Mutations in a minibinder against a thermonuclease family protein

The target is a thermonuclease family protein from Pseudomonadota.

Target sequence: MQVRIAAIDAPERRQRFGPEARSRLTLLCWQQRAHITPLEKDKYGRTVAQVSCQGQDVASTQLRAGLAWVYTPYAHGFEYLQPLQAQARMEHRGLWVQTRPQPPWSYRQRYGRGH

Starting binder sequence: QVNLALDDDEDDYRATVEDLKRVFLPPLRRAVTTEEGRRMVEALVRAETPREFVRLLNELERRHGINLFQPQ

Predicted starting complex, target first:
């Protein structure tokens, strides 16, 4: 089963902070029991879901660390995530140490996936 | 088996062992002060798979009270 984590978008694998976002999620979720709350299917057939690992909501954990952006098209019902992003930005956590961090959707338009 | 995605185009969230080492070894080298801790870091350096790295790192964090979930 392929699961898209609801409400967030993370830096691409080759974008600055991409490896950090993936490494932190790997440590949190890999070989751990994930609790998955399915919400919908996207147009590619992936299950869009809320995910928790080790008792921690993945979206919240990544946003608090400055390792993801709230992704508004899939954020209905997840408005509580906006303050987490705002706090990470105010505290200059993770990607927010950058003066003008590039969102992953903008990075993908400019460089394509895999850059 | 469940594959998690962090973005619209990503179909596998899992880091390579090389990325795990690059992210976690520098802060671990600064944090460990015991011979046991140093041996565990050496084992992490030699890990060849992400599975092996994650298992060893979780043990090190548990034994030494190191929390690496806070980004720098």
């Amino acid at each position: 089963m392929q699961v898209r984590i609801a409400a967030i978008d993370a830096p691409e694998r080759r974008q600055r902070f991409g490896p950090e976002a993936r490494s932190r999620l790997t440590l949190l979720c890999w070989q751990q029991r994930a609790h998955i709350t399915p919400l919908e299917k996207d147009k590619y057939g992936r299950t869009v879901a809320q995910v928790s690992c080790q008792g921690q909501d993945v979206a919240s954990t990544q946003l608090r660390a400055g390792l993801a952006w709230v992704y508004t098209p899939y954020a209905h019902g997840f408005e509580y995530l906006q303050p987490l992003q705002a706090q990470a930005r105010m505290e200059h956590r993770g990607l927010w140490v950058q003066t003008r961090p590039q969102p992953p959707w903008s990075y993908r338009q400019r460089y394509g996936r895999g850059h | 088996q469940v594959n998690l995605a962090l973005d619209d185009d990503e179909d596998d969230y899992r880091a390579t062992v090389e990325d795990l080492k690059r992210v976690f070894l520098p802060p671990l080298r600064r944090a460990v002060t015991t011979e046991e801790g140093r041996r565990m870091v050496e084992a992490l350096v030699r890990a060849e798979t992400p599975r092996e790295f994650v298992r060893l790192l979780n043990e090190l964090e548990r034994r030494h009270g190191i929390n690496l979930f806070q980004p720098q």

All structures and binding outcomes here are computed predictions, not laboratory measurements.

Q: Does the starting design's predicted binding survive E10W intact?

A: No, it is predicted to weaken. The binder's Glu10 sits in a loop, forming salt bridges with the target's Arg13 and Arg22 and a backbone hydrogen bond to its Arg46. Tryptophan is bulky and uncharged, so lost charge pairing is a likely cause, although the variant cannot be placed reliably on the target. Glu10 stays.

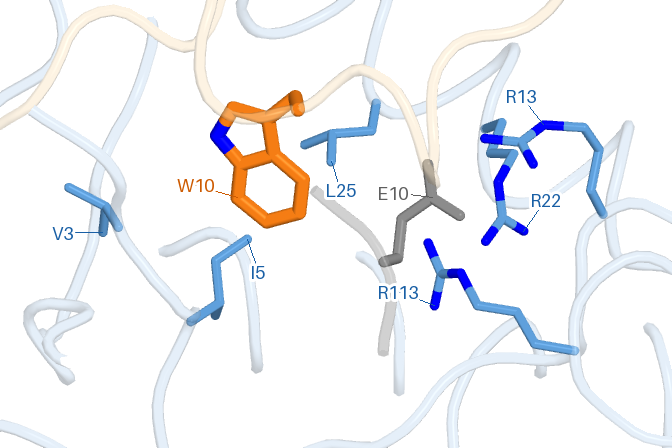
E10W laid onto the earlier pose, with the old side chain gray, the new one orange and target residues, including Arg13 and Arg22, blue. These views use one predicted model apiece and draw its polar contacts as dashes; the description keeps to bonds found in a majority of the models.

Q: Does the P50A variant represent an improvement in predicted binding over the starting design?

A: Yes, a predicted improvement, and P50A is carried forward. In the binder's third helix, proline and alanine both rest against the target's Trp30. Elsewhere, binder Tyr13 gains a backbone hydrogen bond to target Thr26, while contacts with target Tyr71 and a hydrogen bond to target Arg113 disappear. Alanine may let the helix settle differently, but the contacts do not clearly explain the gain.

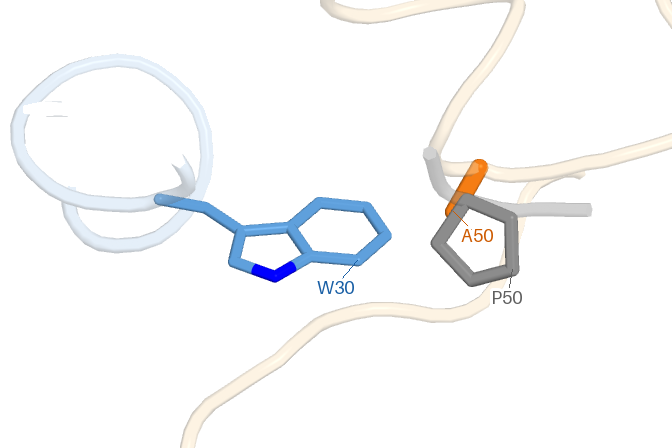
P50A beside the target's Trp30.

Q: Should L20V go into the affinity-maturation round?

A: No; it is predicted to undermine binding severely. Leu20, in the binder's first helix, lies against Ser23 and Thr26 of a target helix. With valine, no dependable binding arrangement emerges. Its shorter side chain may fail to reach that surface, and its branching near the backbone suits a helix less well.

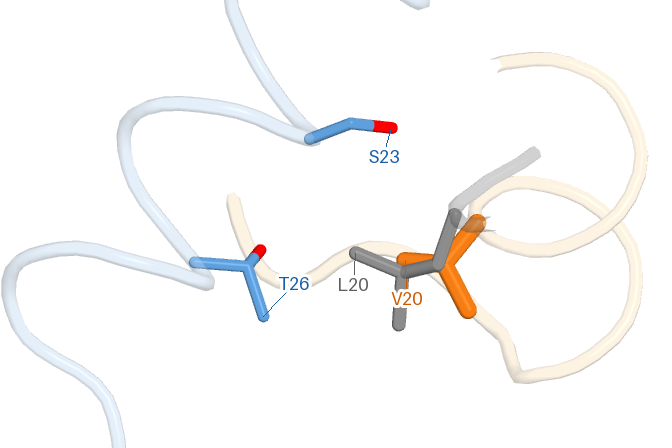
L20V with the target's Ser23 and Thr26.

Q: Is the modelled interaction with the target likely to be reinforced by N3E?

A: No, it is expected to stay about as it is, so Asn3 remains. This binder strand residue makes backbone-to-backbone hydrogen bonds with the target's Met1 and Val3. Glutamate keeps them, though it gives up a contact with target Gln2. Pairing through the backbone probably leaves the side chain fairly free to vary.

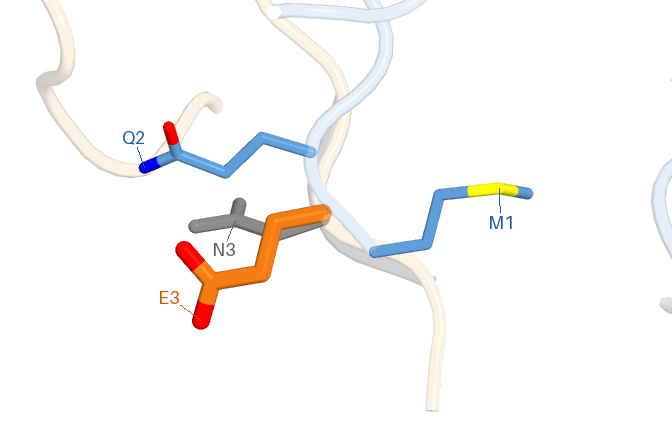
N3E near the target's Met1 and Gln2.

Q: Does predicted binding come through E61M intact?

A: Yes, and the prediction improves greatly, so E61M joins P50A. Glu61, in the binder's third helix, has no lasting contact with the target, whereas methionine nestles against target Leu27. Binder Val54 now touches that leucine too, and binder Asn58 hydrogen-bonds to its backbone. A salt bridge also appears between binder Arg22 and target Glu20. A flexible nonpolar side chain plausibly covers the leucine better than a carboxylate can.

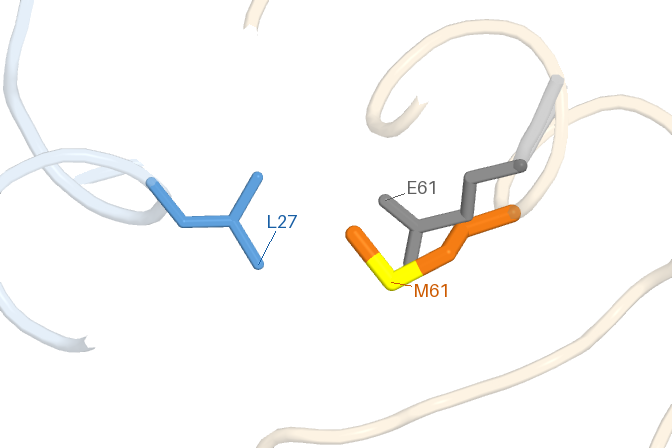
E61M beside the target's Leu27.

Q: Is the D19Y variant a predicted improvement on the best design so far?

A: No, a large predicted regression, and it is dropped. Asp19, in the binder's first helix, only grazes the target's Pro19 and Ser23. Tyrosine presses against target Glu20 and Arg24, but the binder shifts, and its strand loses backbone hydrogen bonds to target Met1 and Val3. Accommodating the ring seems to come at the expense of strand pairing.

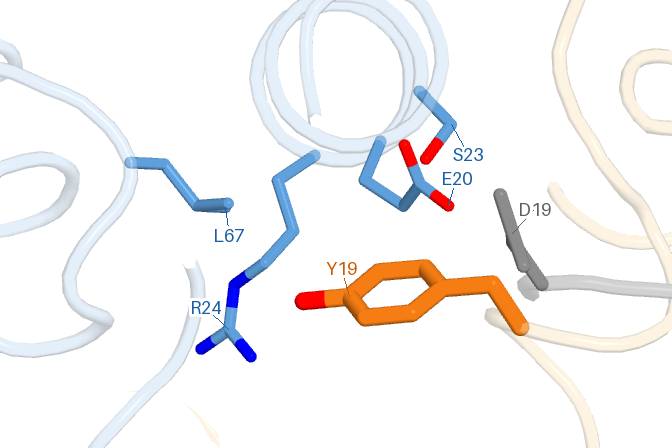
D19Y with the old binder laid onto the new pose, near target Glu20, Ser23 and Arg24.

Q: Does L20S belong in the affinity-maturation round?

A: No; computed binding is far worse. The binder's Leu20 covers target Ser23 and Thr26, while the serine variant has no trustworthy position on the target. Small, polar serine probably cannot replace the packing that leucine supplies, even opposite residues that carry hydroxyl groups themselves.

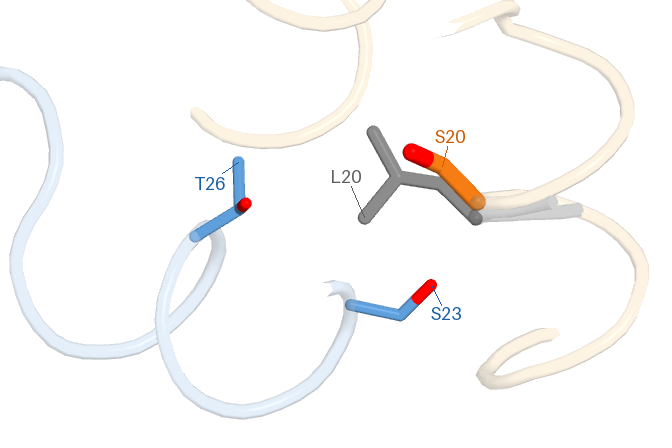
L20S laid onto the earlier pose, with target Ser23 and Thr26.

Q: Is D7N likely to reinforce the modelled interaction?

A: Yes, it is predicted to, and D7N is kept. The binder's loop residue Asp7 has a salt bridge with target Arg22 and backbone hydrogen bonds to target Arg4 and Arg46, but lies close to the target's negatively charged Asp9 and Glu12. Asparagine trades these contacts for a hydrogen bond to the backbone of target Ala10. Relief from repulsion, together with the new bond, probably outweighs the losses.

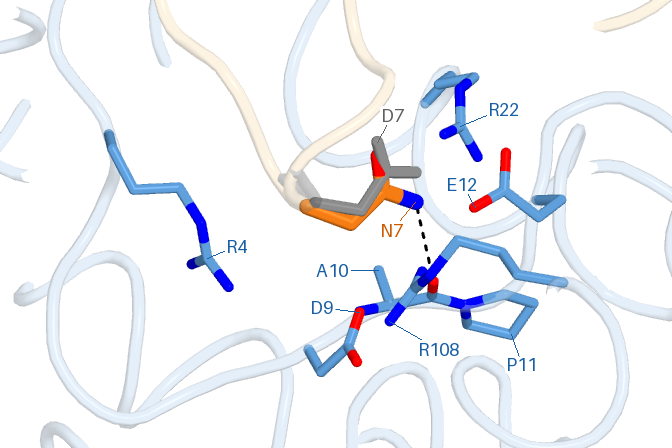
D7N among target residues including Asp9, Ala10, Glu12 and Arg22.

Q: Does modelled binding survive F69K intact?

A: No, it is predicted to weaken sharply, so Phe69 stays. This binder loop residue lays its ring against the target's Arg24, Leu27 and Leu28. Lysine still touches Leu27 and adds a hydrogen bond to target Gln54, but loses the packing against Arg24 and Leu28. The salt bridge to target Glu20 also goes. A charged chain appears to be a poor substitute for a ring on this largely nonpolar patch.

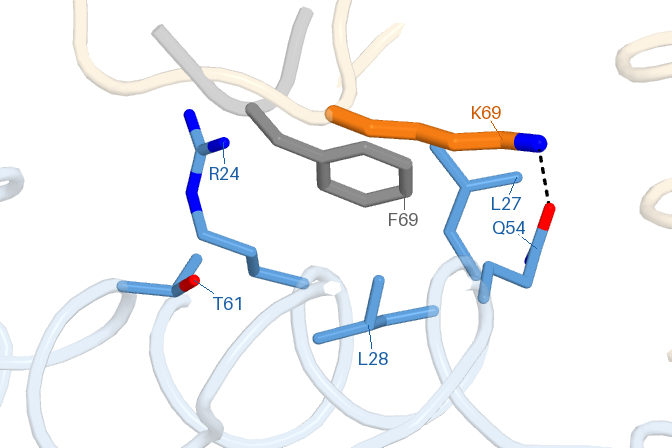
F69K near the target's Arg24, Leu27, Leu28 and Gln54.

Q: Does the L68M variant represent an improvement in computed binding?

A: No, a predicted regression, and Leu68 is retained. At this binder loop position, both residues reach the target only through a backbone hydrogen bond to its Arg24. Elsewhere, binder Glu10 comes near the like-charged target Glu12, but other contacts are gained, so the cause remains unclear.

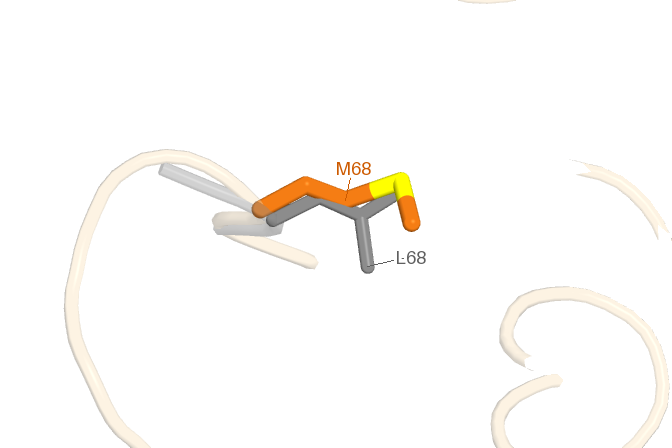
L68M, with no target residue close enough to be drawn.

Q: Should F24W go into the affinity-maturation round?

A: Yes; it seems to boost predicted binding and becomes part of the best design so far. Phe24, in the binder's first helix, sits against the target's Ser23, Arg24 and Leu27. Tryptophan preserves that packing and adds a hydrogen bond to the backbone of Ser23. Its ring NH, which phenylalanine lacks, may explain the gain, even though binder Leu68 loses its bond to target Arg24.

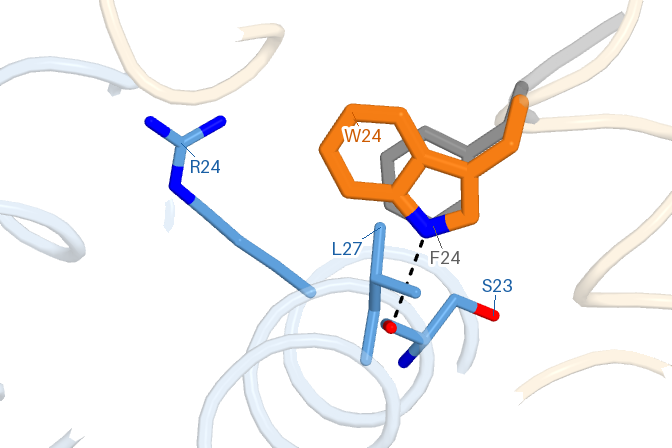
F24W with the target's Ser23, Arg24 and Leu27.

Q: Is the computed interaction likely to be reinforced by L6Q?

A: No, it is predicted to be left much as it is, and Leu6 stays. This binder loop residue pairs its backbone with target Ala10 and also touches the target's Ala21, Arg22, Leu25 and Gln62. Glutamine retains the pairing and much of the packing, and hydrogen-bonds to Gln62 and the backbone of Ala21. These bonds may offset the reduced packing and a lost salt bridge between binder Glu10 and target Arg13.

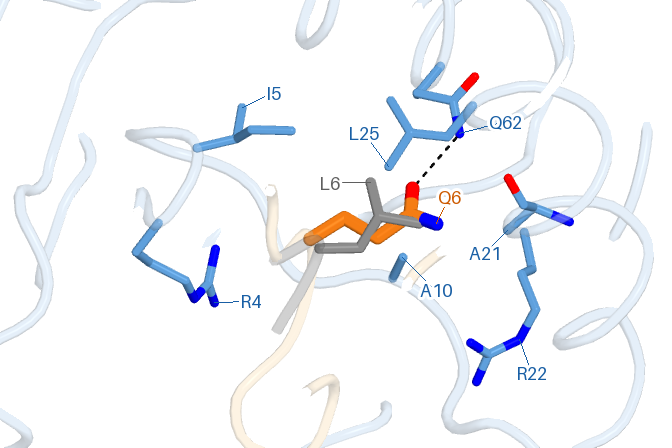
L6Q among target residues including Ala10, Ala21, Leu25 and Gln62.

Q: Does predicted binding survive N3I intact?

A: Yes, intact, but with no predicted gain the mutation is not adopted. Like asparagine, isoleucine in the binder's strand pairs with the backbone of target Met1 and Val3 and touches target Gln2. As in the N3E trial, the backbone appears to do the work.

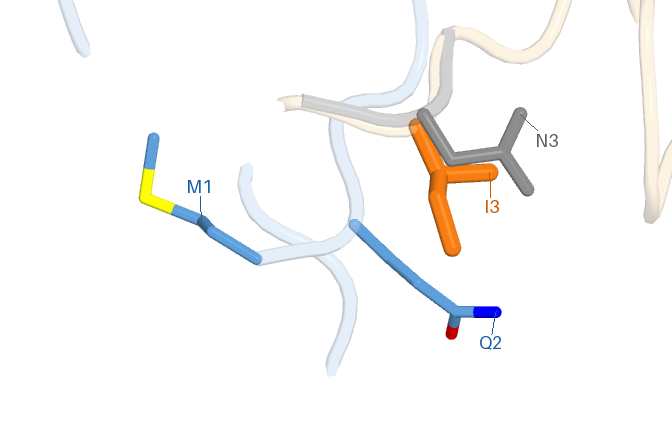
N3I near the target's Met1 and Gln2.

Q: Does the L20H variant improve predicted binding to the target?

A: No, it is a large predicted regression, so the binder keeps Leu20. Histidine still contacts target Ser23 and Thr26 and even hydrogen-bonds to the serine. However, binder Trp24 loses its own bond to that residue's backbone, and binder Tyr13 loses its hold on target Trp30. Taken with the valine and serine trials, this suggests that both leucine's shape and its nonpolar character matter.

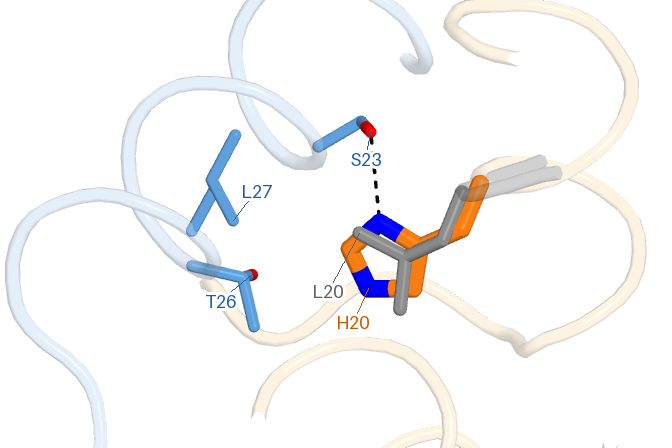
L20H with the target's Ser23, Thr26 and Leu27.

Q: Should Y13A be included in the affinity-maturation round?

A: It is optional; predicted binding seems unaffected, and it is not carried forward. The binder's loop residue Tyr13 lies against target Leu25, Thr26 and Trp30 and hydrogen-bonds to the tryptophan's backbone. Alanine merely brushes the target. New hydrogen bonds from binder Asn7 to target Glu12, and from the binder's backbone to target Arg46, may compensate.

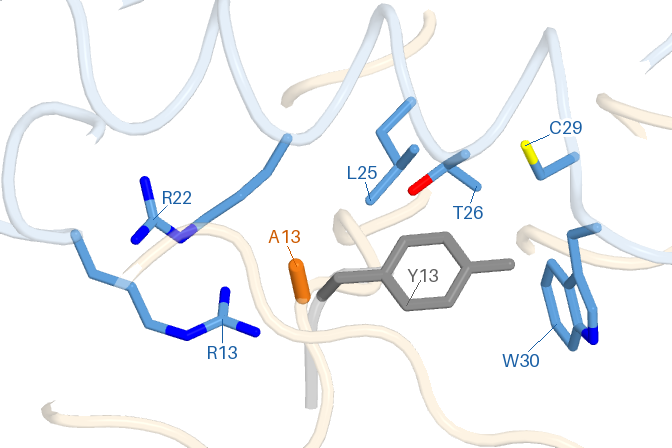
Y13A near target residues including Leu25, Thr26 and Trp30.

Q: Is V2L likely to reinforce the predicted interaction?

A: No, it is expected to remain about the same, and Val2 stays. In the loop at the binder's N terminus, valine and leucine both contact the target's Val3 and Ile36. Binder Gln1 gains a backbone hydrogen bond with target Met1, without evident benefit. Either nonpolar side chain seems adequate.

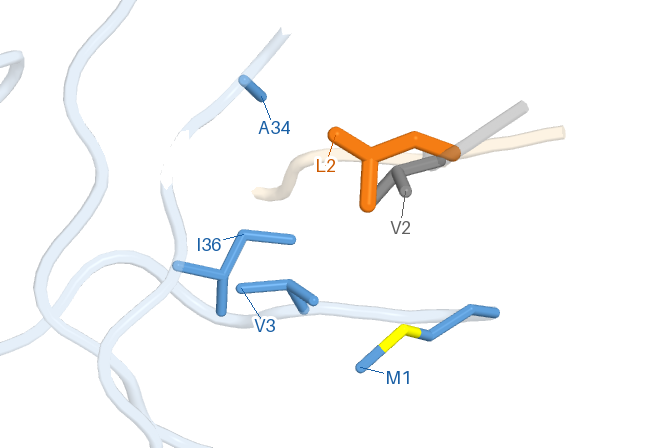
V2L near the target's Val3 and Ile36.

The best design overall carries P50A, E61M, D7N and F24W, and is predicted to bind far better than the starting design.

Final binder sequence: QVNLALNDDEDDYRATVEDLKRVWLPPLRRAVTTEEGRRMVEALVRAETAREFVRLLNELMRRHGINLFQPQ

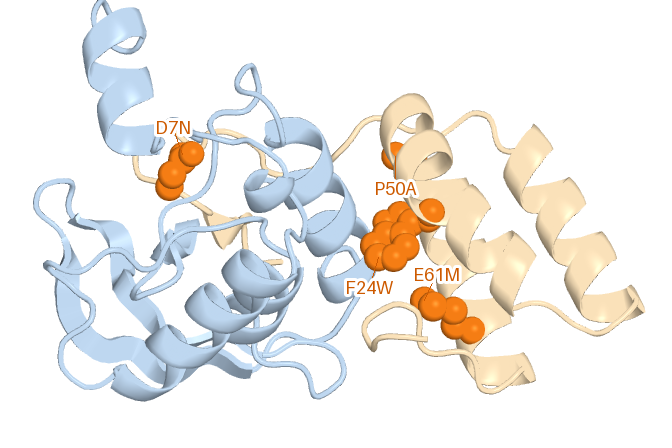
The final complex, with the target pale blue, the binder pale orange and the side chains changed by D7N, F24W, P50A and E61M as orange spheres.

The predictions favor a binder that covers the target helix around Ser23 to Leu28 with well-fitted, largely nonpolar side chains. On the binder, that means leucine at position 20, methionine at 61, phenylalanine at 69 and tryptophan at 24, which also donates a hydrogen bond. Alanine is preferred to proline at binder position 50, beside target Trp30.

They also favor keeping binder residues 3 to 5 paired with the target's N-terminal backbone. In the loop that follows, the preferred charge depends on the surroundings: glutamate at binder position 10 faces target arginines, while neutral asparagine suits position 7, near target acids. Binder positions 2, 3, 6 and 13 tolerate the mutations tried.

The predictions argue against a smaller or more polar residue at binder position 20, lysine at 69, and bulky rings at 10 or 19. They also disfavor methionine at 68, for reasons the contacts leave open.